Target, the bacterial protein GrpE: MAIKNRKKQEKSSAADADQKVRELEENWKRALADYRNLEKRIESQQQAFVRLANAALIDKLLSILDDLERAASHLKDDGLNLVIGKLNGVLDSEGVKAIKSEGEAFNPETMDCTEMVNGPKNAVTETVLKGYTLNDHVIRPAKVKVGNGQAIRS

Starting nanobody, numbered sequentially along the chain: QVQLVESGGGLVQAGGSLRLSCTASGRTFSIAAMAWFRQAPGKERDRVSAIDISKGLTWYHDSVKGRFTISRDNAKNTVYLQMNSLKPEDTAVYYCAARPYRRPGQPFVYRYWGQGTQVTVSS

Folding the sequences together gives this model.
């Protein structure tokens, strides 16, 4: 009687231990997957953070470029135009490219619509402010006017 | 803070249709655009379609033009992707994303993401 009961308890305890081992293994695998997913998120966030910092500085420089271009349109000065050209060259060498928007179809990934105007539907009719990418990431969207599909009145 | 909840994924045969929904909650007044992305196994996440929330302007990747339609219901804070004439190459996890209004000096990125919904198109 007593010996039989001990053997039953020992078998039941061994089965319970086996089940706990399986549960712990599954928990361990889940924790490892979560850790690897967290690792990937941290690496991605670090890369995004670096792009953010560079983009913020370049965005400030682009605001200055806008002011220079505005001044150049008033002054009609060859020397100023040469300096603007050199600045654009530096920006291009760093991977900063203007967004092609005039005459294109509207793209909310690269453009902000400031106004709907009469003109071909979803077509960019005017670029109000130049947009730019840094290494294919939008650092400033183009500000554009977009056609609403109504005929242009003369 | 904005939360996005996707629905409508599933298994469909080639030539079939599905409609995906994405409902936004939280500070939804701050959302400037919403988009659908997709990621097939072993591939980078690709842009599928986008919509400007206030003006309703739409954009489509060339691979889905004429087959997919993005639309919005601002009263329900919901964006839909009607997917018609589905092909096996449309098989992917589809993600809803939202981009807030940009402040000067802030990045132009989708900040809020849903969990994704599986779309499988069989031959």
């Amino acid at each position: 009687m007593a010996i039989k009961n001990r053997k039953k308890q020992e078998k039941s305890s061994a089965a319970d231990a086996d089940q706990k081992v399986r549960e712990l293994e599954e928990n361990w695998k889940r924790a490892l997957a979560d850790y690897r997913n967290l690792e990937k998120r941290i690496e991605s966030q670090q890369q995004a953070f670096v792009r953010l910092a560079n983009a913020a500085l370049i965005d400030k420089l682009l605001s200055i470029l806008d002011d220079l271009e505005r001044a150049a349109s008033h002054l009609k000065d060859d020397g100023l135009n040469l300096v603007i050209g050199k600045l654009n060259g530096v920006l291009d060498s760093e991977g900063v490219k203007a967004i092609k928007s005039e005459g294109e179809a509207f793209n909310p990934e690269t453009m902000d619509c400031t106004e709907m105007v009469n003109g071909p539907k979803n077509a960019v009719t005017e670029t109000v402010l130049k947009g730019y990418t840094l290494n294919d990431h939008v650092i400033r969207p183009a500000k554009v006017k977009v056609g609403n599909g109504q005929a242009i009145r003369s | 803070q904005v939360q996005l909840v996707e629905s409508g994924g599933g298994l469909v045969q080639a030539g079939g249709s599905l409609r995906l929904s994405c409902t936004a909650s939280g500070r939804t007044f701050s959302i400037a655009a919403m988009a659908w992305f997709r990621q097939a196994p072993g591939k980078e996440r690709d842009r599928v379609s986008a919509i400007d929330i206030s003006k309703g302007l739409t954009w489509y990747h060339d691979s889905v033009k004429g087959r997919f339609t993005i639309s919005r219901d601002n009263a329900k804070n919901t964006v839909y992707l009607q997917m018609n004439s589905l092909k096996p190459e449309d098989t992917a996890v589809y993600y809803c994303a939202a981009r807030p209004y940009r402040r000067p000096g802030q990045p132009f990125v989708y900040r809020y993401w849903g969990q994704g919904t599986q779309v499988t198109v069989s031959s």

None of these binders has been made or tested; all structures and binding effects are predictions.

## Candidate 1

Q: What does G105M, in the binder's CDR3, do to the starting design?

A: Computed binding goes down, so the start remains the incumbent. G105 makes a backbone hydrogen bond to target D59, in a helix. Methionine instead rests against target A56 and K60, which apparently does not repay the loss of that bond or of glycine's flexibility.

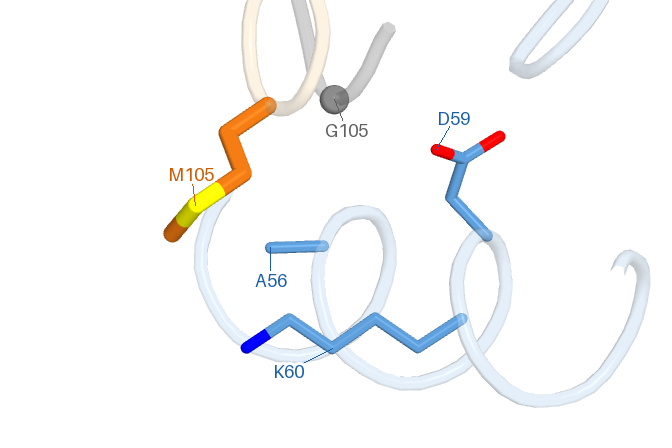
G105M beside target A56, D59 and K60, with the old residue gray, the new one orange and the target blue. Only one of the repeated predictions is pictured each time, with dashes for its possible hydrogen bonds; some don't hold up in repeat predictions, and the text doesn't count them.

## Candidate 2

Q: How does Y110K, also in CDR3, fare?

A: It ranks higher and becomes the incumbent. Y110 lies against target E109 and hydrogen-bonds to it, whereas lysine finds no lasting partner. The nanobody repositions: its A33 and A50 meet target P108 and its A35 meets E109, while its F108 leaves target E109, V138 and P141. The gain probably comes from this new seating.

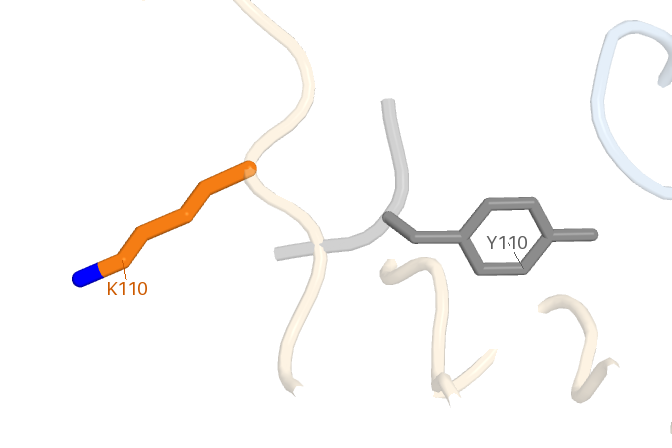
Y110K, with the old binder laid onto the new pose and no target residue near enough to draw.

## Candidate 3

Q: Does adding a hydroxyl in CDR3, through F108Y, matter?

A: Predicted affinity is about the same, and the incumbent stays. F108 now sits among target R51, A55, L134, H137 and I139, while tyrosine touches only L52. Those phenylalanine contacts therefore seem replaceable.

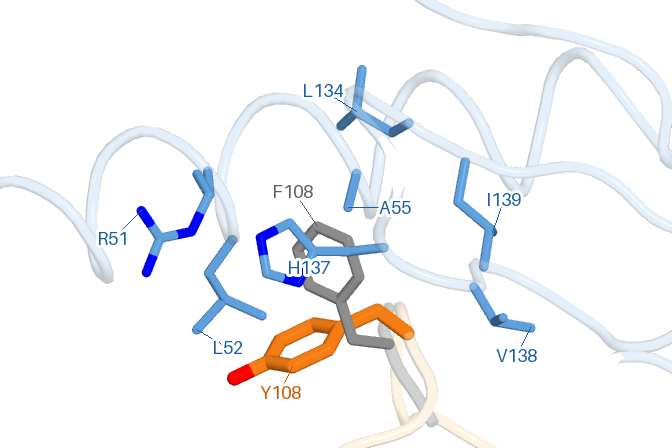
F108Y with target R51, L52, A55, L134, H137 and I139.

## Candidate 4

Q: What follows from two aromatic CDR3 edits, P107Y and K110W?

A: The pair is computed to be strongly unfavorable and is dropped. Tyrosine keeps proline's contacts with target L52 and A55 and trades A56 for R51 and I139; tryptophan only grazes E109. Binder F108 gains a backbone hydrogen bond with target V138, but binder A33, A35 and D52 lose their hold on the target's P108–E109 loop. That loss may outweigh the gains.

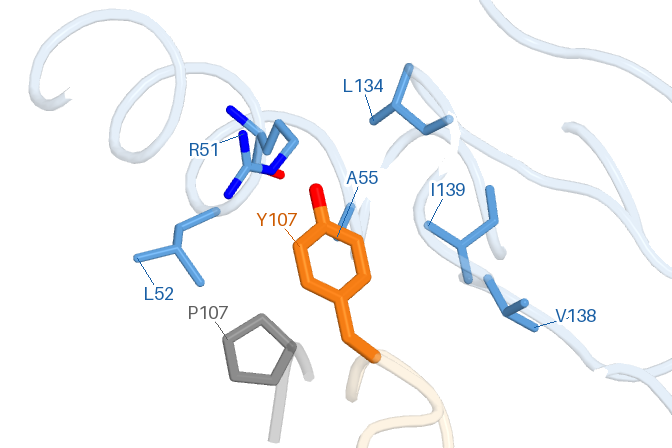
P107Y near target R51, L52, A55 and I139, with the old binder laid onto the new pose.

## Candidate 5

Q: What happens when CDR2 takes K55F and L57P?

A: Computed binding goes up, and both edits join the incumbent. Phenylalanine gives up lysine's hydrogen bond to the target C113 backbone but spreads across C113, T114, E115 and M116. Proline keeps leucine's nonpolar partners, target F106, C113, M116 and V146.

Although a few contacts lapse elsewhere, binder D52 now bonds to the C113 backbone, T58 bonds to target N122, and Y101 meets target D112. A broad ring and a stiffer loop plausibly suit this surface, though neither edit is tried alone.

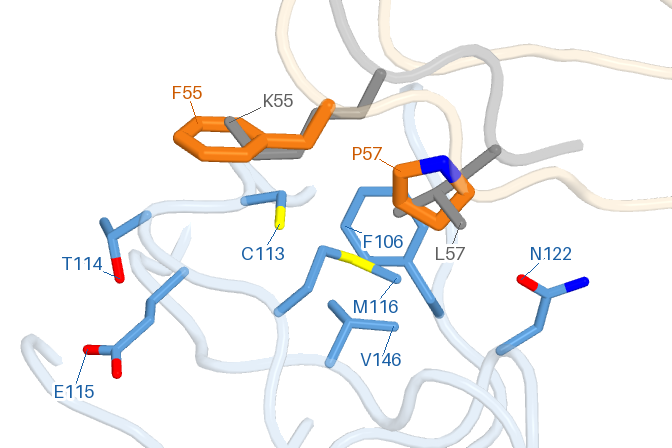
K55F and L57P with target F106, C113 to M116, N122 and V146.

## Candidate 6

Q: How does A50M in CDR2 combine with P107Y, F108V and K110W in CDR3?

A: The set is predicted to strengthen binding and is carried forward whole. Methionine extends alanine's contact with target P108 to E109. Tryptophan, replacing an unengaged lysine, leans on E109 and hydrogen-bonds to it, although binder R111 loses its salt bridge there. Valine leaves phenylalanine's partners, target L52, A55 and H137, to lie against V138, backbone bonded to backbone. Tyrosine gives up proline's contact with target A55 and just brushes V138.

P107Y and K110W also appear in candidate 4, so their effect seems to depend on the surrounding residues.

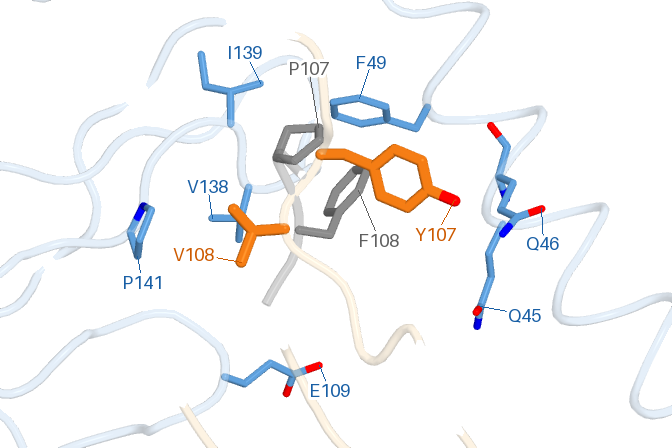
P107Y and F108V with target F49, E109, V138, I139 and P141.

## Candidate 7

Q: What comes of editing all three CDRs, with A33F, P57M, T58S and Y107R?

A: Predicted affinity is far lower, and the incumbent stands. No reliable binding arrangement emerges, so there are no new contacts to read. In the incumbent, compact A33 and P57 fit against target P108 and the F106 patch, T58 bonds to target N122, and Y107 is hardly engaged. Crowding by larger side chains is one possible cause.

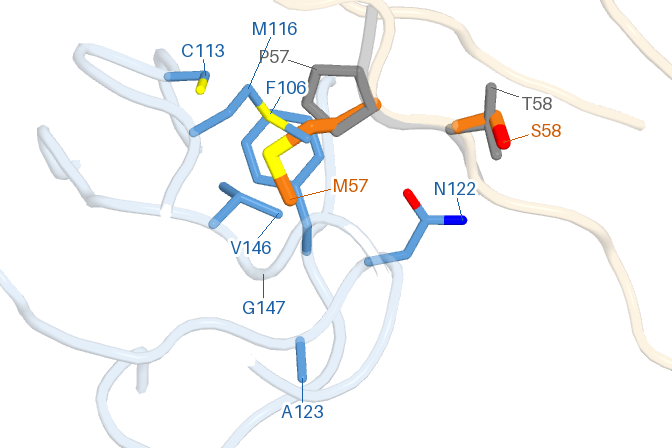
P57M and T58S laid onto the earlier pose, near target F106, M116, N122 and V146.

## Candidate 8

Q: Where do two CDR3 tyrosines, G105Y and V108Y, leave the design?

A: It ranks lower, and neither is kept. Position 105, unengaged in the incumbent, gains target A55 and A56. But Y108 loses valine's contact and backbone bond with target V138, and binder R102 loses its bond to the I139 backbone. Holding this target strand appears to matter more than reaching A55 and A56.

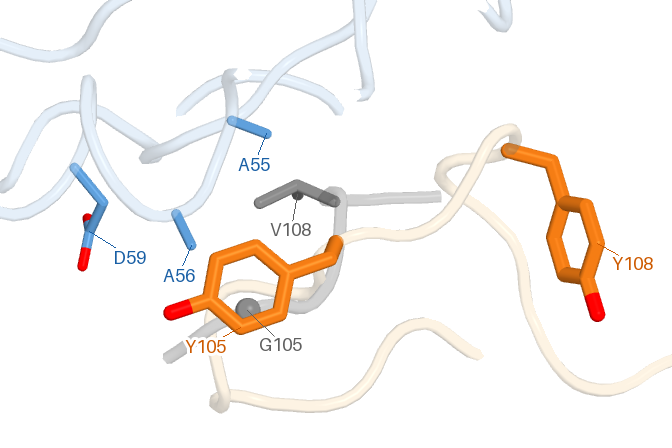
G105Y and V108Y with target A55, A56 and D59, the old binder laid onto the new pose.

## Candidate 9

Q: What is the effect of T58G in CDR2 with R102K in CDR3?

A: Computed binding goes down sharply, leaving the incumbent in place. The variant cannot be placed on the target with any certainty. Glycine removes the hydroxyl available to target N122. Lysine keeps the charge but lacks the broad guanidinium of R102, a residue that pairs with target D59, bonds to the I139 backbone and lies along R140 and P141. Either change could be responsible.

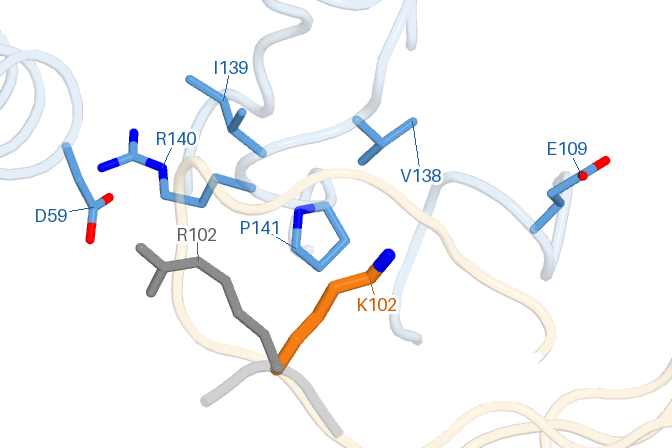
R102K laid onto the earlier pose, beside target D59, I139, R140 and P141.

## Candidate 10

Q: What if CDR2 regains two starting residues, through F55K and P57L?

A: The reversal is predicted to weaken binding and is set aside. Leucine covers the same patch as proline, but lysine reaches only target C113, where phenylalanine spans C113 to M116. Binder D52 and T58 lose hydrogen bonds to target C113 and N122, while G105 regains its bond to target D59. This supports the idea that F55 and P57 together position their neighbors.

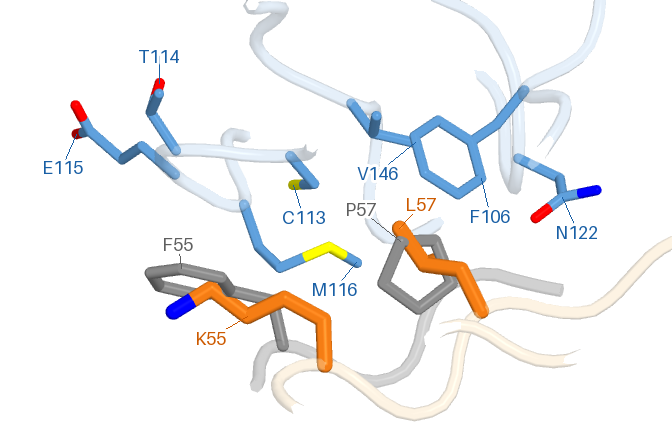
F55K and P57L with target F106, C113 to M116, N122 and V146.

## Candidate 11

Q: How do A32K in CDR1, I51V and F55I in CDR2, and R99H in CDR3 perform together?

A: They rank far lower, so the incumbent is unchanged. R99 forms a salt bridge with target D112 and bonds to the P108 and M111 backbones; the shorter, mostly neutral histidine scarcely reaches P108. K32, replacing a marginal alanine, takes over those bonds, yet the binder moves and its D52 leaves target C113. I55 misses phenylalanine's contact with target E115, and V51 loses a faint touch on P108. Supplying the bonds from another position seems insufficient here.

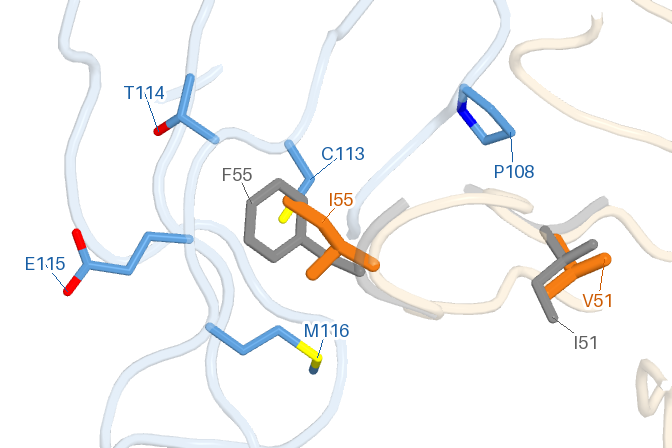
F55I and I51V with target P108 and C113 to M116.

## Candidate 12

Q: What does the CDR3 edit R99G do alone?

A: It is computed to be highly unfavorable and is discarded. Glycine has no side chain to reach target D112 or the P108 and M111 backbones, and no dependable complex is found. This isolated edit points to R99 as an anchor.

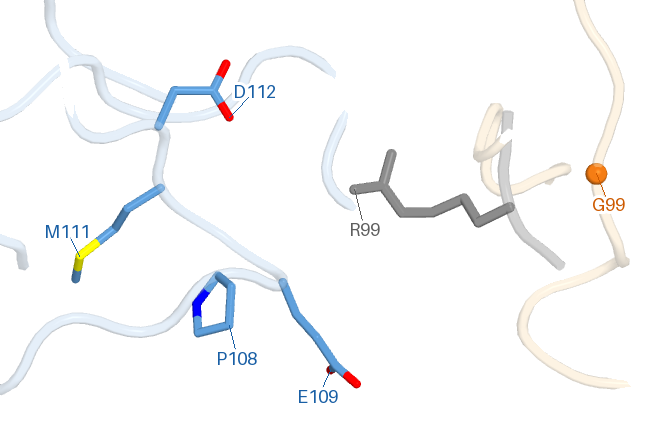
R99G with target P108, E109, M111 and D112.

## Candidate 13

Q: How does the design respond to F55E and P57F in CDR2?

A: Predicted affinity is much lower, and the incumbent keeps F55 and P57. The binding geometry is too uncertain to show why. Glutamate may be poorly suited to lying over target C113 and M116, and phenylalanine may overfill proline's place by F106 and V146.

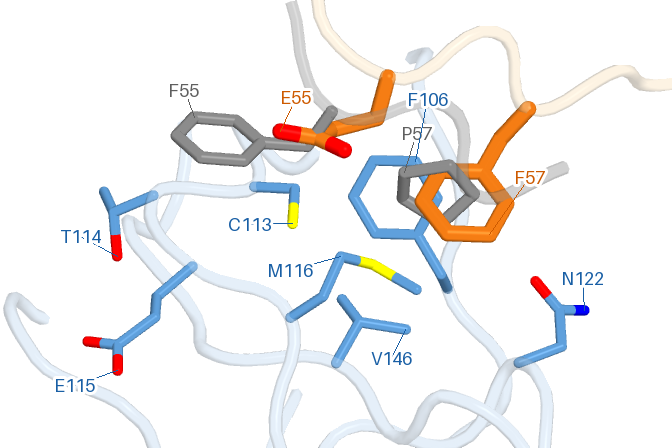
F55E and P57F laid onto the earlier pose, near target F106, C113 to M116 and V146.

## Candidate 14

Q: What results from A32I in CDR1 plus R99Q, Y101T and G105R in CDR3?

A: Computed binding goes down steeply, and nothing is carried forward. None of the new residues holds a stable contact, so target D112 loses both the charge of binder R99 and the ring of Y101. The nanobody also shifts, pulling its A33 off target P108 and its D52 off C113. Losing R99 probably contributes, given candidate 12.

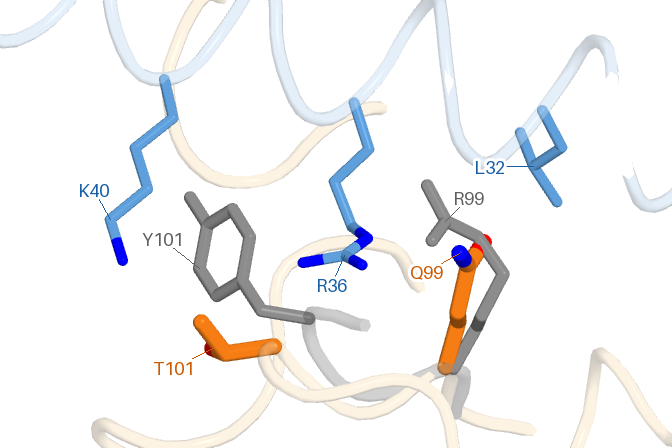
R99Q and Y101T with target L32, R36 and K40, the old binder laid onto the new pose.

## Candidate 15

Q: What about A33L in CDR1, D52T in CDR2, and R102K and Y107L in CDR3?

A: The combination ranks far lower and is not adopted. L33 still meets target P108, and K102 keeps the links to D59, I139 and P141, though not R140. T52 retains target F106 but loses C113, and L107 loses a slight touch on V138. Binder R99 loses its bonds to target D112 and M111, which may be the larger cost, despite new hydrogen bonds from R99 to target E109 and G105 to D59.

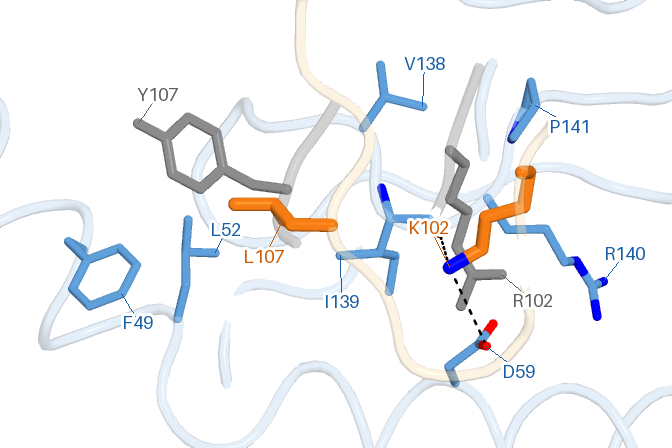
R102K and Y107L with target F49, L52, D59 and V138 to P141.

## What the predictions favor

The best design is candidate 6, which ranks far higher than the start and carries A50M, K55F, L57P, P107Y, F108V and Y110W: QVQLVESGGGLVQAGGSLRLSCTASGRTFSIAAMAWFRQAPGKERDRVSMIDISFGPTWYHDSVKGRFTISRDNAKNTVYLQMNSLKPEDTAVYYCAARPYRRPGQYVVWRYWGQGTQVTVSS

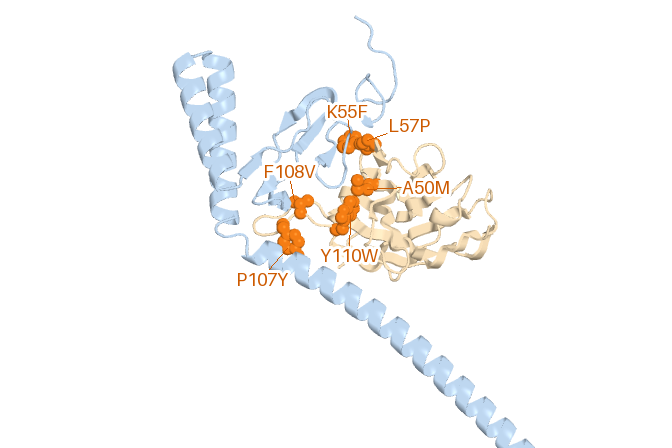
The final complex, target pale blue and binder pale orange, with side chains that differ from the start as orange spheres.

Around target P108 to D112, the predictions most clearly favor arginine at binder position 99, offering both charge and backbone-directed hydrogen bonds. Binder A33, M50 and W59 give P108 nonpolar cover, Y101 rests on D112, and framework R47 and CDR3 W110 give E109 a salt bridge and a hydrogen bond.

On the target's F106, C113, M116 and V146 patch, they favor an aromatic ring at binder 55 paired with proline at 57, flanked by the hydrogen-bonding D52 and T58. Along target V138 to P141, they favor a compact valine at binder 108 with its backbone paired, and R102 bridging to target D59, although these preferences rest on combined edits.

They argue against removing R99 or adding bulk at binder 105 and, less directly, against charge at 55 or a large ring at 57. Extra contacts near target A55 and A56 show no computed benefit when they come at the expense of these anchors.